# Refining a Nanobody Against Ribosomal Protein L7ae: A Worked Example

The target is the 50S ribosomal protein L7ae from Monoglobus, a member of a well-known family of RNA-binding proteins. The binder is a nanobody, a single antibody domain that contacts its target mainly through three loops, CDR1, CDR2 and CDR3. Residues are numbered sequentially along each chain as shown, not by an antibody scheme.

Target sequence: MSDEKLLRFIGLAMKAGKLMLGDGRAVESIRAGKAKLVLISKDASDNTKKKYRNMCEYRNLKLLDIFSDRNEFGQCIGRDFAVVAAVEDDGFAKRIVELAERVDE

Starting binder sequence: QVQLVESGGGLVQPGGSLRLSCAASGFILGLNLESWVRQAPGEGFEWVSSIDGDGERYDGDSAKGRFTTSRDDAKNTLYLQMSNLQPEDTGVYYCATILRDSGGRFEFSWGQGTQVTVSS

Predicted starting complex, target first:
Amino acid sequence: MSDEKLLRFIGLAMKAGKLMLGDGRAVESIRAGKAKLVLISKDASDNTKKKYRNMCEYRNLKLLDIFSDRNEFGQCIGRDFAVVAAVEDDGFAKRIVELAERVDE
Amino acid sequence: QVQLVESGGGLVQPGGSLRLSCAASGFILGLNLESWVRQAPGEGFEWVSSIDGDGERYDGDSAKGRFTTSRDDAKNTLYLQMSNLQPEDTGVYYCATILRDSGGRFEFSWGQGTQVTVSS
Repeated sequence: MSDEKLLRFIGLAMKAGKLMLGDGRAVESIRAGKAKLVLISKDASDNTKKKYRNMCEYRNLKLLDIFSDRNEFGQCIGRDFAVVAAVEDDGFAKRIVELAERVDE
Repeated sequence: QVQLVESGGGLVQPGGSLRLSCAASGFILGLNLESWVRQAPGEGFEWVSSIDGDGERYDGDSAKGRFTTSRDDAKNTLYLQMSNLQPEDTGVYYCATILRDSGGRFEFSWGQGTQVTVSS
């Protein structure tokens, strides 16, 4: 179960307009070099996970699969569900990574 | 009914100080993550600082060493103490909170903002 503090902080990033939600916007953000972090739900398909793993490895970009499922991801950003998003702000990205590492501890 | 009202902004010279206030009504601060964000003219939002229910502070790179977020539970008020202000700190400062609605979705609230202008 993801930490409530982490989920709230990701929600803030969405409200601040720093979260590019969905496959199309995430790919665009990564290819344009704007993405600082990619978030993916653990229940994304194997094809989707491989796609983003490859894209992120090519660009030395961090990929976090921190949501238990797409419903949890969606709820933290005010949607029914979400599978993938790119974070376009370094401050939000760094803090999300820090919070995620504390939860995995 | 959930309301956040920022105040304390103004015009200051480089190197100056300001204390921003955020008065909350309709909910109790300290049960959620409360944050300060800012928006410079013509730019997107930037995360400044956050404080959690345990009182732990989280600062963005722009705030480190210069800004301090605090909470006064008796007044239900969030503060941002800013020092050594520079022209790049100019912008509208917002306090924000995230609440869960009855369906478990996050509902975001922030106020109207308070203008901070740093100019010689």

Structures and binding outcomes alike are computed, the outcomes from a model's own scoring of the interface; nothing here is measured.

The site on the target is largely helical and rich in basic residues. In the starting model, binder residues L33, S35 and W47 lie against a greasy patch that includes target residues F9 and L12. Around it, binder acids pair with target bases: D52 with K5, E56 with R102, D61 with K94. CDR3 covers the other side. There F106 packs on target residues L7, R8 and C76, F108 packs on G11 and K15, R100 pairs with E4, and R105 pairs with D80.

Each mutant below is compared with the parent sequence, meaning the best design so far. A mutant replaces the parent only if it is predicted to bind better.

## 1. L33M

L33 sits in CDR1 of the binder, where it packs on target residues R8 and F9. The substitution exchanges one flexible hydrophobic side chain for another.

L33M in the binder is expected to leave affinity for the target intact, and the parent sequence stays as it was. In the model, M33 still packs on F9 but trades R8 for K5. Leucine and methionine are similar in size and greasiness, which probably explains the small effect.

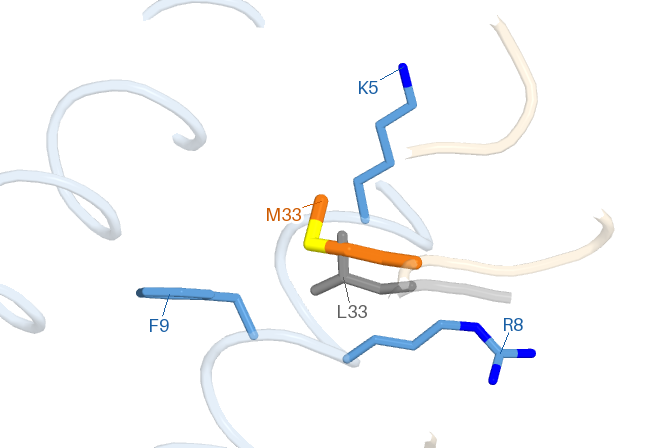
L33M in the binder, with the old side chain in gray, the new one in orange, and target residues K5, R8 and F9 in blue. Only one of the repeated predictions is pictured each time, with dashes for its possible hydrogen bonds; the text follows the consensus of the predictions, so the two can differ.

## 2. R105Y

R105, in CDR3 of the binder, packs on target residues Q75 and D80 and forms a salt bridge with D80. Tyrosine removes the positive charge but keeps a long side chain with a polar end.

With R105Y, the predicted association of this binder with the target seems to hold, without improving on the parent sequence, which is kept. Y105 still packs on Q75 and replaces the salt bridge with a hydrogen bond to D80. That retained polar contact may offset the lost charge.

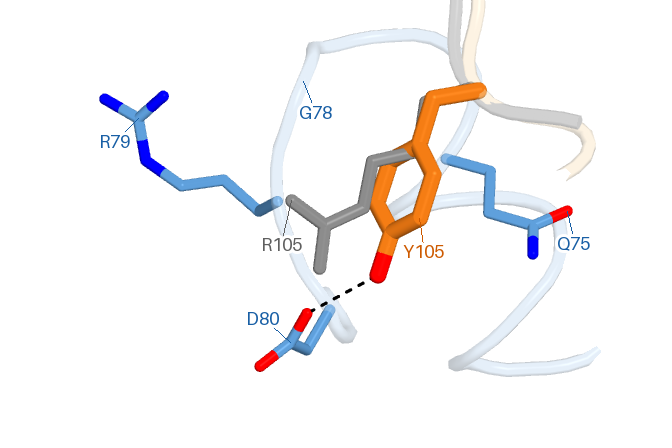
R105Y in the binder, beside target residues Q75, G78, R79 and D80.

## 3. Y58E

Y58 lies in CDR2 of the binder. It hydrogen-bonds to target residue K5 and packs on K5 and R95. Glutamate brings a negative charge into this basic neighborhood.

Modeling suggests that, upon Y58E, the binder retains its affinity for the target; the parent sequence is unchanged. E58 forms salt bridges with R95 and R102, but the binder's E56 loses its own salt bridge with R102. The new acid may therefore partly duplicate a role already filled.

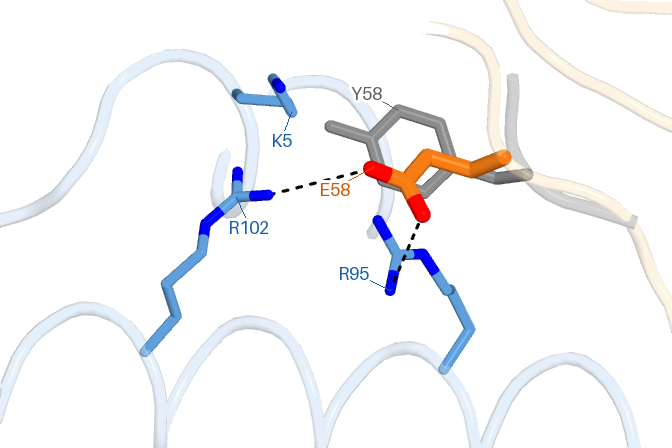
Y58E in the binder, beside target residues K5, R95 and R102.

## 4. Y58S

The same CDR2 residue is now changed to serine, which is much smaller than tyrosine and still polar. The parent's Y58 touches K5 and R95 as before.

Against the target, Y58S makes for a better binder, by prediction, and becomes the new parent sequence. S58 gives up K5 and keeps only R95, through packing and a hydrogen bond. Fewer contacts do not by themselves explain a gain; one inference is that a bulky ring is simply not needed here.

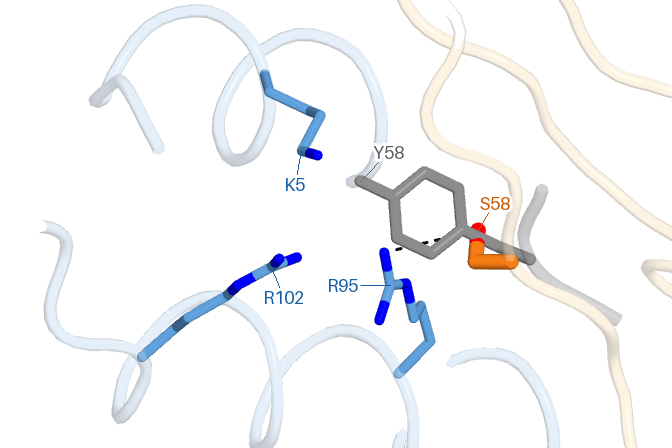
Y58S in the binder, beside target residues K5, R95 and R102.

## 5. R105K

In the new parent, the binder's R105 packs on target residue D80 and holds its salt bridge there. Lysine keeps the positive charge on a differently shaped side chain.

The R105K variant shows unchanged binding in the model, so the parent sequence carries on. K105 preserves the salt bridge with D80 and also packs on Q75. Since the charge is conserved, a near-neutral result is what simple electrostatics would suggest.

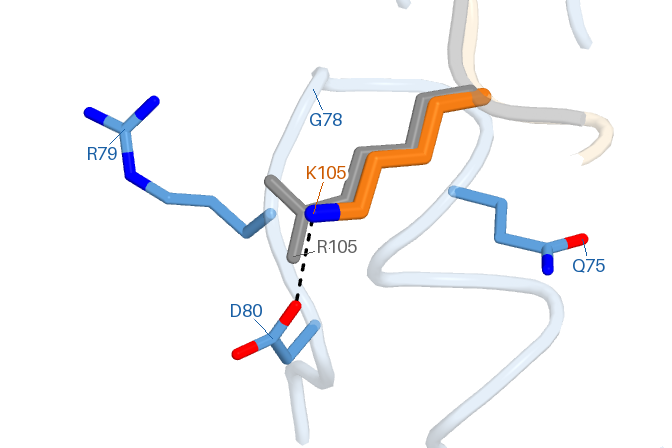
R105K in the binder, beside target residues Q75, G78, R79 and D80.

## 6. E56Y and R105Y

This mutant carries two substitutions. E56, in CDR2 of the binder, forms salt bridges with target residues K5 and R102. R105, in CDR3, packs on D80 and pairs with it.

If the binder is given E56Y and R105Y together, it will likely bind the target worse, and the parent sequence is retained. Y56 has no steady contact with the target, while Y105 packs on Q75 and R79 and hydrogen-bonds to D80. R105Y alone was predicted to be neutral in an earlier parent, so suspicion falls on the loss of the acid at 56, though E56Y was not tested alone.

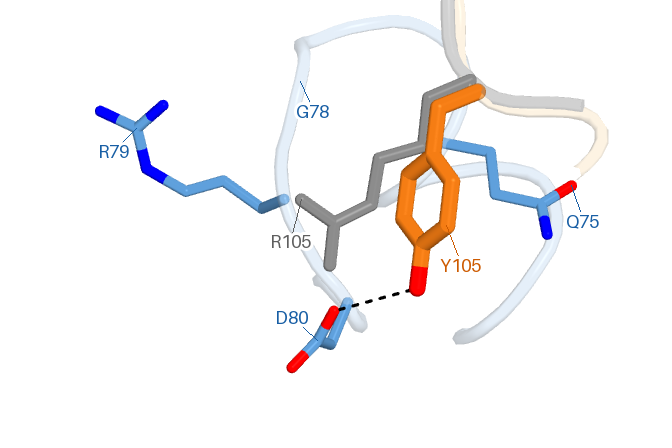
R105Y from the double mutant, beside target residues Q75, G78, R79 and D80.

## 7. F106W

F106 is in CDR3 of the binder. It packs on target residues E4, L7, R8 and C76, and its backbone hydrogen-bonds with the backbone of Q75. Tryptophan is a larger aromatic residue.

F106W in the binder is expected to raise affinity for the target, and it is carried forward as the parent sequence. W106 keeps its packing on L7, R8 and C76 and its backbone bond to Q75, though it loses E4. Elsewhere, the binder's D54 gains a salt bridge with K5. The larger aromatic surface is a plausible reason for the gain.

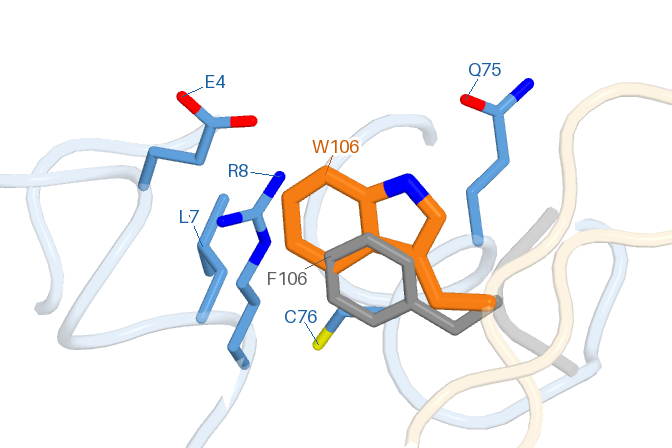
F106W in the binder, beside target residues E4, L7, R8, Q75 and C76.

## 8. L31I, D54E and F108L

Three binder residues change at once. L31 in CDR1 makes only slight contact with target residue R8. D54 in CDR2 forms a salt bridge with K5. F108 in CDR3 packs on R8, G11, L12 and K15.

With L31I, D54E and F108L, the predicted association of this binder with the target seems to deteriorate sharply, and the parent sequence stands. I31 and E54 make no steady contact, L108 keeps only K15, and W106 loses its backbone bond to Q75. The lost salt bridge and lost aromatic packing may both contribute, but the trial cannot divide the blame.

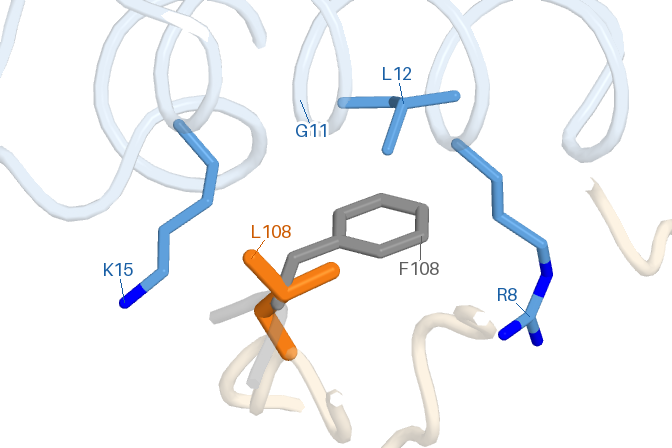
F108L from the triple mutant, beside target residues R8, G11, L12 and K15.

## 9. S58Y, R105H and E107H

S58 in CDR2 of the binder lightly touches target residue R95. R105 in CDR3 packs on G78 and R79 and pairs with D80. Nearby, E107 only brushes G78.

Modeling suggests that, upon S58Y, R105H and E107H, the binder loses much of its affinity for the target; the parent sequence remains. Y58 packs on R95 and L99, H105 packs on Q75 without reaching D80, and H107 has no steady contact. The binder's E56 also loses its salt bridge with K5. Losing charge pairs is a likely factor, but the three substitutions are not separated.

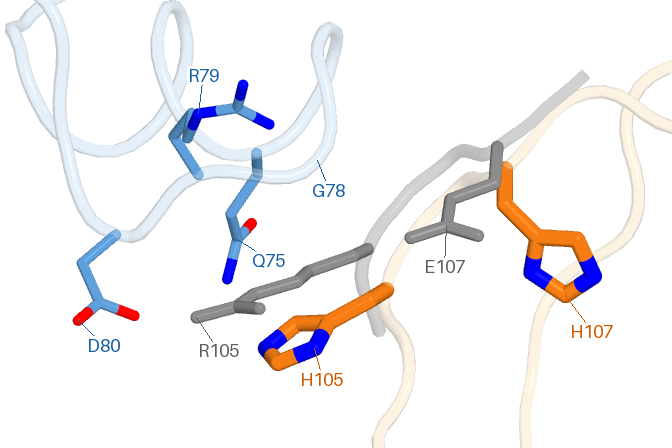
R105H and E107H in the binder, beside target residues Q75, G78, R79 and D80.

## 10. W106F and E107Y

Here W106 returns to phenylalanine. In the parent, the binder's W106 packs on target residues L7, R8 and C76 and keeps the backbone bond to Q75. E107, which touches G78 only slightly, becomes tyrosine.

Against the target, W106F with E107Y makes for a worse binder, by prediction, and is not adopted. F106 regains packing on E4 and keeps the other contacts, while Y107 finds no steady partner. The result agrees with the earlier preference for tryptophan over phenylalanine at 106, although E107Y may also play a part.

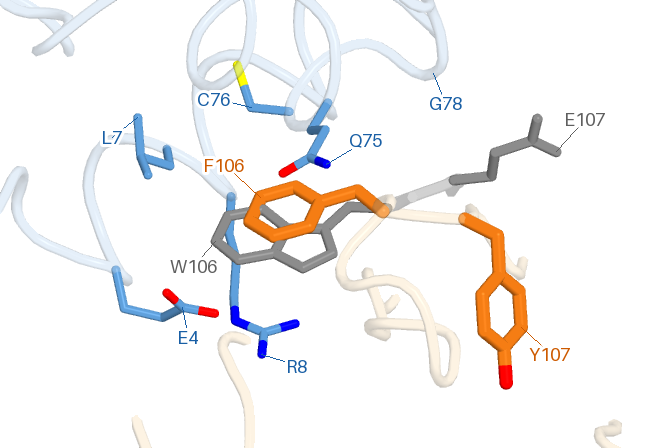
W106F and E107Y in the binder, beside target residues E4, L7, R8, Q75, C76 and G78.

## 11. N32L, D52E and F108L

N32 in CDR1 of the binder hydrogen-bonds to target residue R8. D52 in CDR2 forms a salt bridge with K5. F108 in CDR3 packs on R8, G11, L12 and K15.

The N32L, D52E and F108L variant shows unchanged binding in the model, and the parent sequence is kept. L32 packs on R8, E52 packs on K5 and forms a salt bridge with R8, and L108 keeps L12 and K15. The acid retained at 52 may help balance what is lost, but gains and losses could also be hidden within the combination.

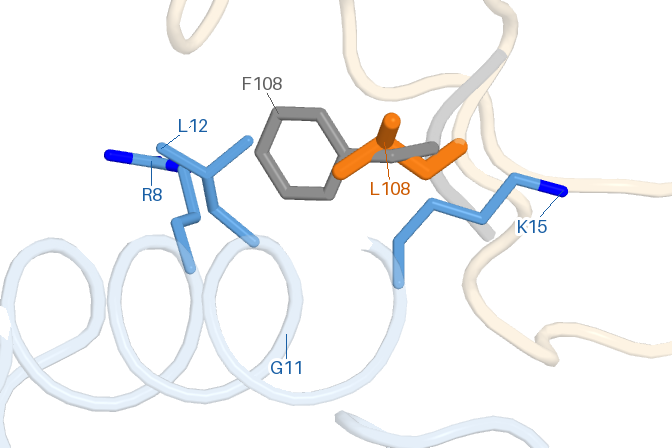
F108L from the triple mutant, beside target residues R8, G11, L12 and K15.

## 12. L31R and N32E

Both substitutions lie in CDR1 of the binder. L31 touches target residue R8 only slightly, while N32 hydrogen-bonds to it. One change adds a positive charge, the other a negative one.

If the binder is given L31R and N32E, it will likely bind the target better, and this double mutant becomes the parent sequence. E32 forms a salt bridge with R8, whereas R31 has no steady contact. Opposite charge facing R8 is a reasonable explanation, though the contribution of R31 remains unknown.

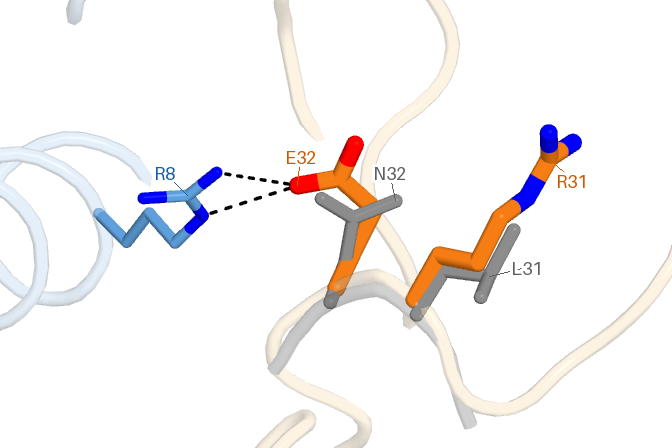
L31R and N32E in the binder, beside target residue R8.

## 13. S35W, S58W and W106Y

S35 in CDR1 of the binder packs on target residue L12, and S58 in CDR2 lightly touches R95. W106 in CDR3 packs on L7, R8 and C76. Two small residues become very large, and one large aromatic becomes smaller.

S35W, S58W and W106Y together are expected to lower affinity for the target severely, and the parent sequence is untouched. The model cannot place this mutant reliably, so its contacts explain nothing in detail. Crowding from two added tryptophans is one possible cause.

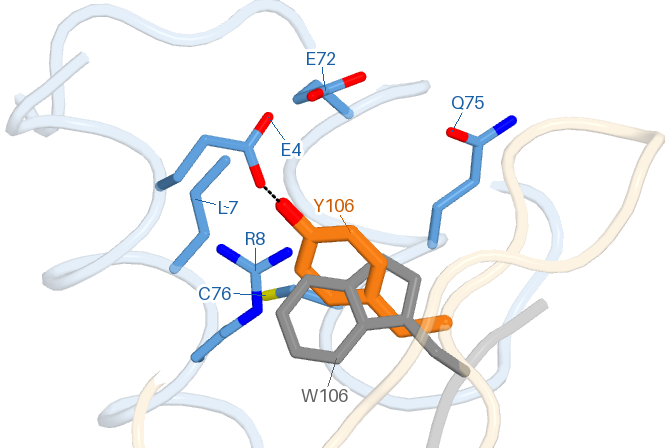
W106Y from the triple mutant, beside target residues E4, L7, R8, E72, Q75 and C76.

## 14. E32T and I98V

E32 in CDR1 of the binder holds its salt bridge with target residue R8, and I98 in CDR3 packs on the same arginine. Threonine is uncharged, and valine is slightly smaller than isoleucine.

With E32T and I98V, the predicted association of this binder with the target seems to deteriorate, so the parent sequence is retained. T32 and V98 both still pack on R8, but the salt bridge is gone. Its loss is the likelier reason, given how mild the change at 98 is.

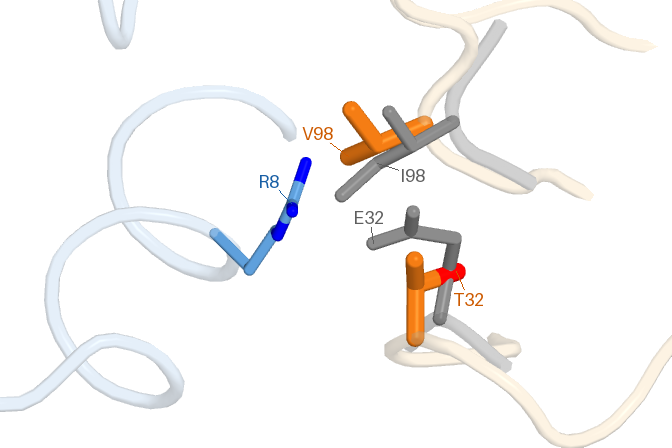
E32T and I98V in the binder, beside target residue R8.

## 15. R100V

R100 in CDR3 of the binder lies near target residue R8, a pairing of like charges. Valine is shorter and uncharged.

Modeling suggests that, upon R100V, the binder retains its affinity for the target, and the parent sequence is still the reference. V100 makes no steady contact, and W110 loses its packing on A16. Relief from like charge may be offset by these lost contacts.

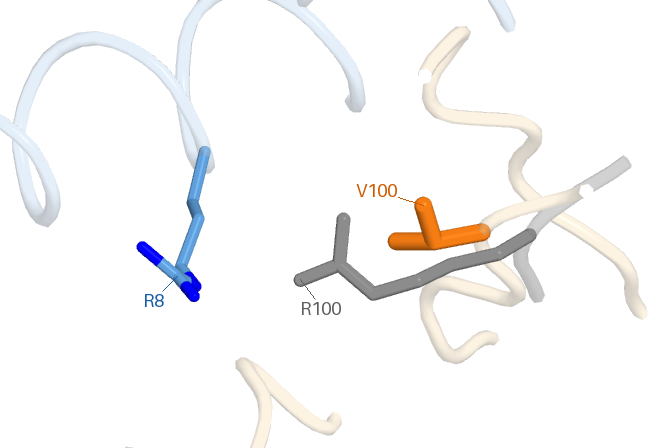
R100V in the binder, beside target residue R8.

## 16. S50R, E56Q and A96S

S50 in CDR2 of the binder lightly touches target residues F9 and L12, and A96 in CDR3 lightly touches L12. E56 in CDR2 forms salt bridges with K5 and R102.

Against the target, S50R, E56Q and A96S make for a far worse binder, by prediction, and the parent sequence holds its place. Again the model gives no dependable placement. A charged arginine beside greasy residues and the loss of the acid at 56 are both plausible causes, but they cannot be told apart.

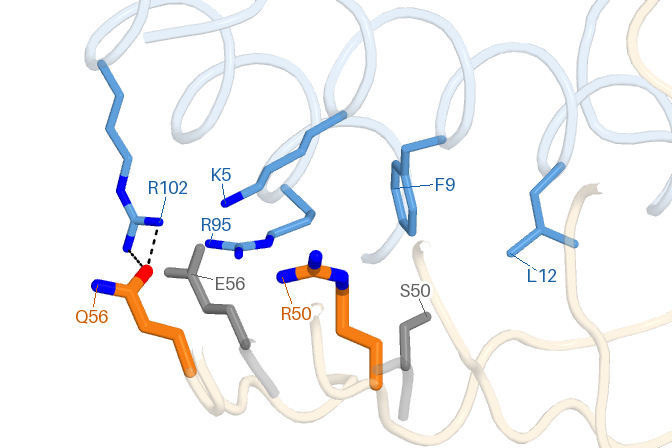
S50R and E56Q in the binder, beside target residues K5, F9, L12, R95 and R102.

## 17. D59Y, G104A and F108H

D59 in CDR2 of the binder has no steady contact with the target. G104 in CDR3 lightly touches target residue Q75, and F108 packs on R8, G11, L12 and K15.

The D59Y, G104A and F108H variant shows better binding in the model and replaces the parent sequence. Y59 still has no steady contact, A104 packs on Q75, and H108 packs on G11 and K15 while hydrogen-bonding to the backbone of C76. Histidine's added polar contact may help, but the three substitutions share the credit.

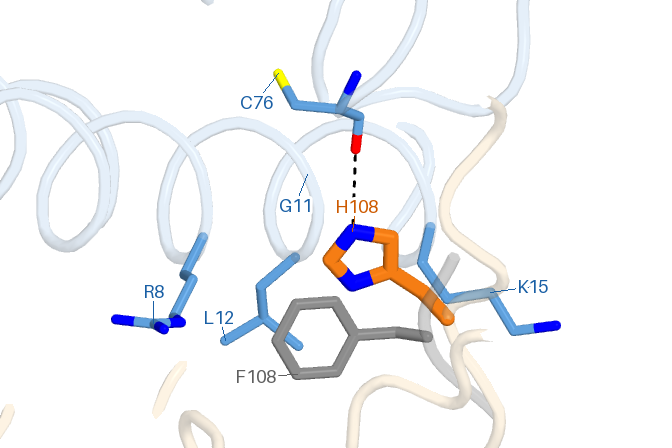
F108H from the triple mutant, beside target residues R8, G11, L12, K15 and C76.

## The final design

The last mutant is the overall best, and it is predicted to bind far better than the starting design.

Final binder sequence: QVQLVESGGGLVQPGGSLRLSCAASGFILGRELESWVRQAPGEGFEWVSSIDGDGERSYGDSAKGRFTTSRDDAKNTLYLQMSNLQPEDTGVYYCATILRDSGARWEHSWGQGTQVTVSS

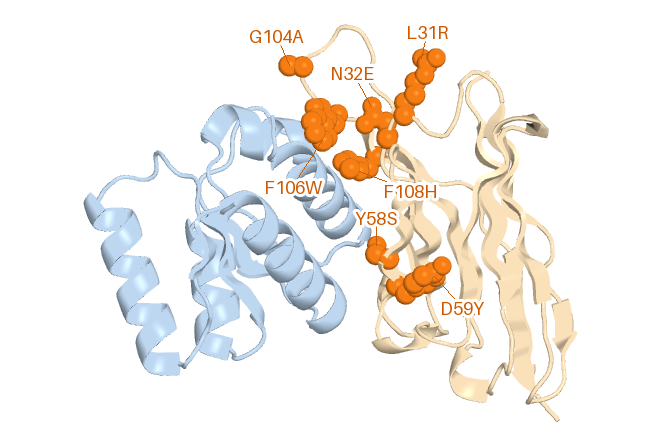
The whole final complex, with the target in pale blue, the binder in pale orange, and side chains that differ from the start as orange spheres.

## What this target wants from a binder

The predictions favor acids facing the target's basic residues. In the final model, binder residues D52 and D54 pair with K5, E56 with K5 and R102, D61 with K94, and E32 with R8. Both mutants that lose the acid at 56 fare worse, though always alongside other changes. Glutamate at 52 is tolerated in one combination.

At 106, the predictions favor tryptophan: it improves on phenylalanine when tested alone. Position 58 favors small, polar serine over tyrosine. At 105, arginine, lysine and tyrosine perform alike when tested singly, so contact with D80 seems to matter more than the exact side chain. Leucine and methionine are interchangeable at 33, and position 100 tolerates valine.

Position 108 is less settled. Histidine appears in an improved combination, while leucine appears in one neutral and one far worse.

The predictions advise against discarding acids that face lysine or arginine, and against placing bulk or charge where small residues meet the greasy patch around F9 and L12. That second caution rests on combined substitutions and remains provisional.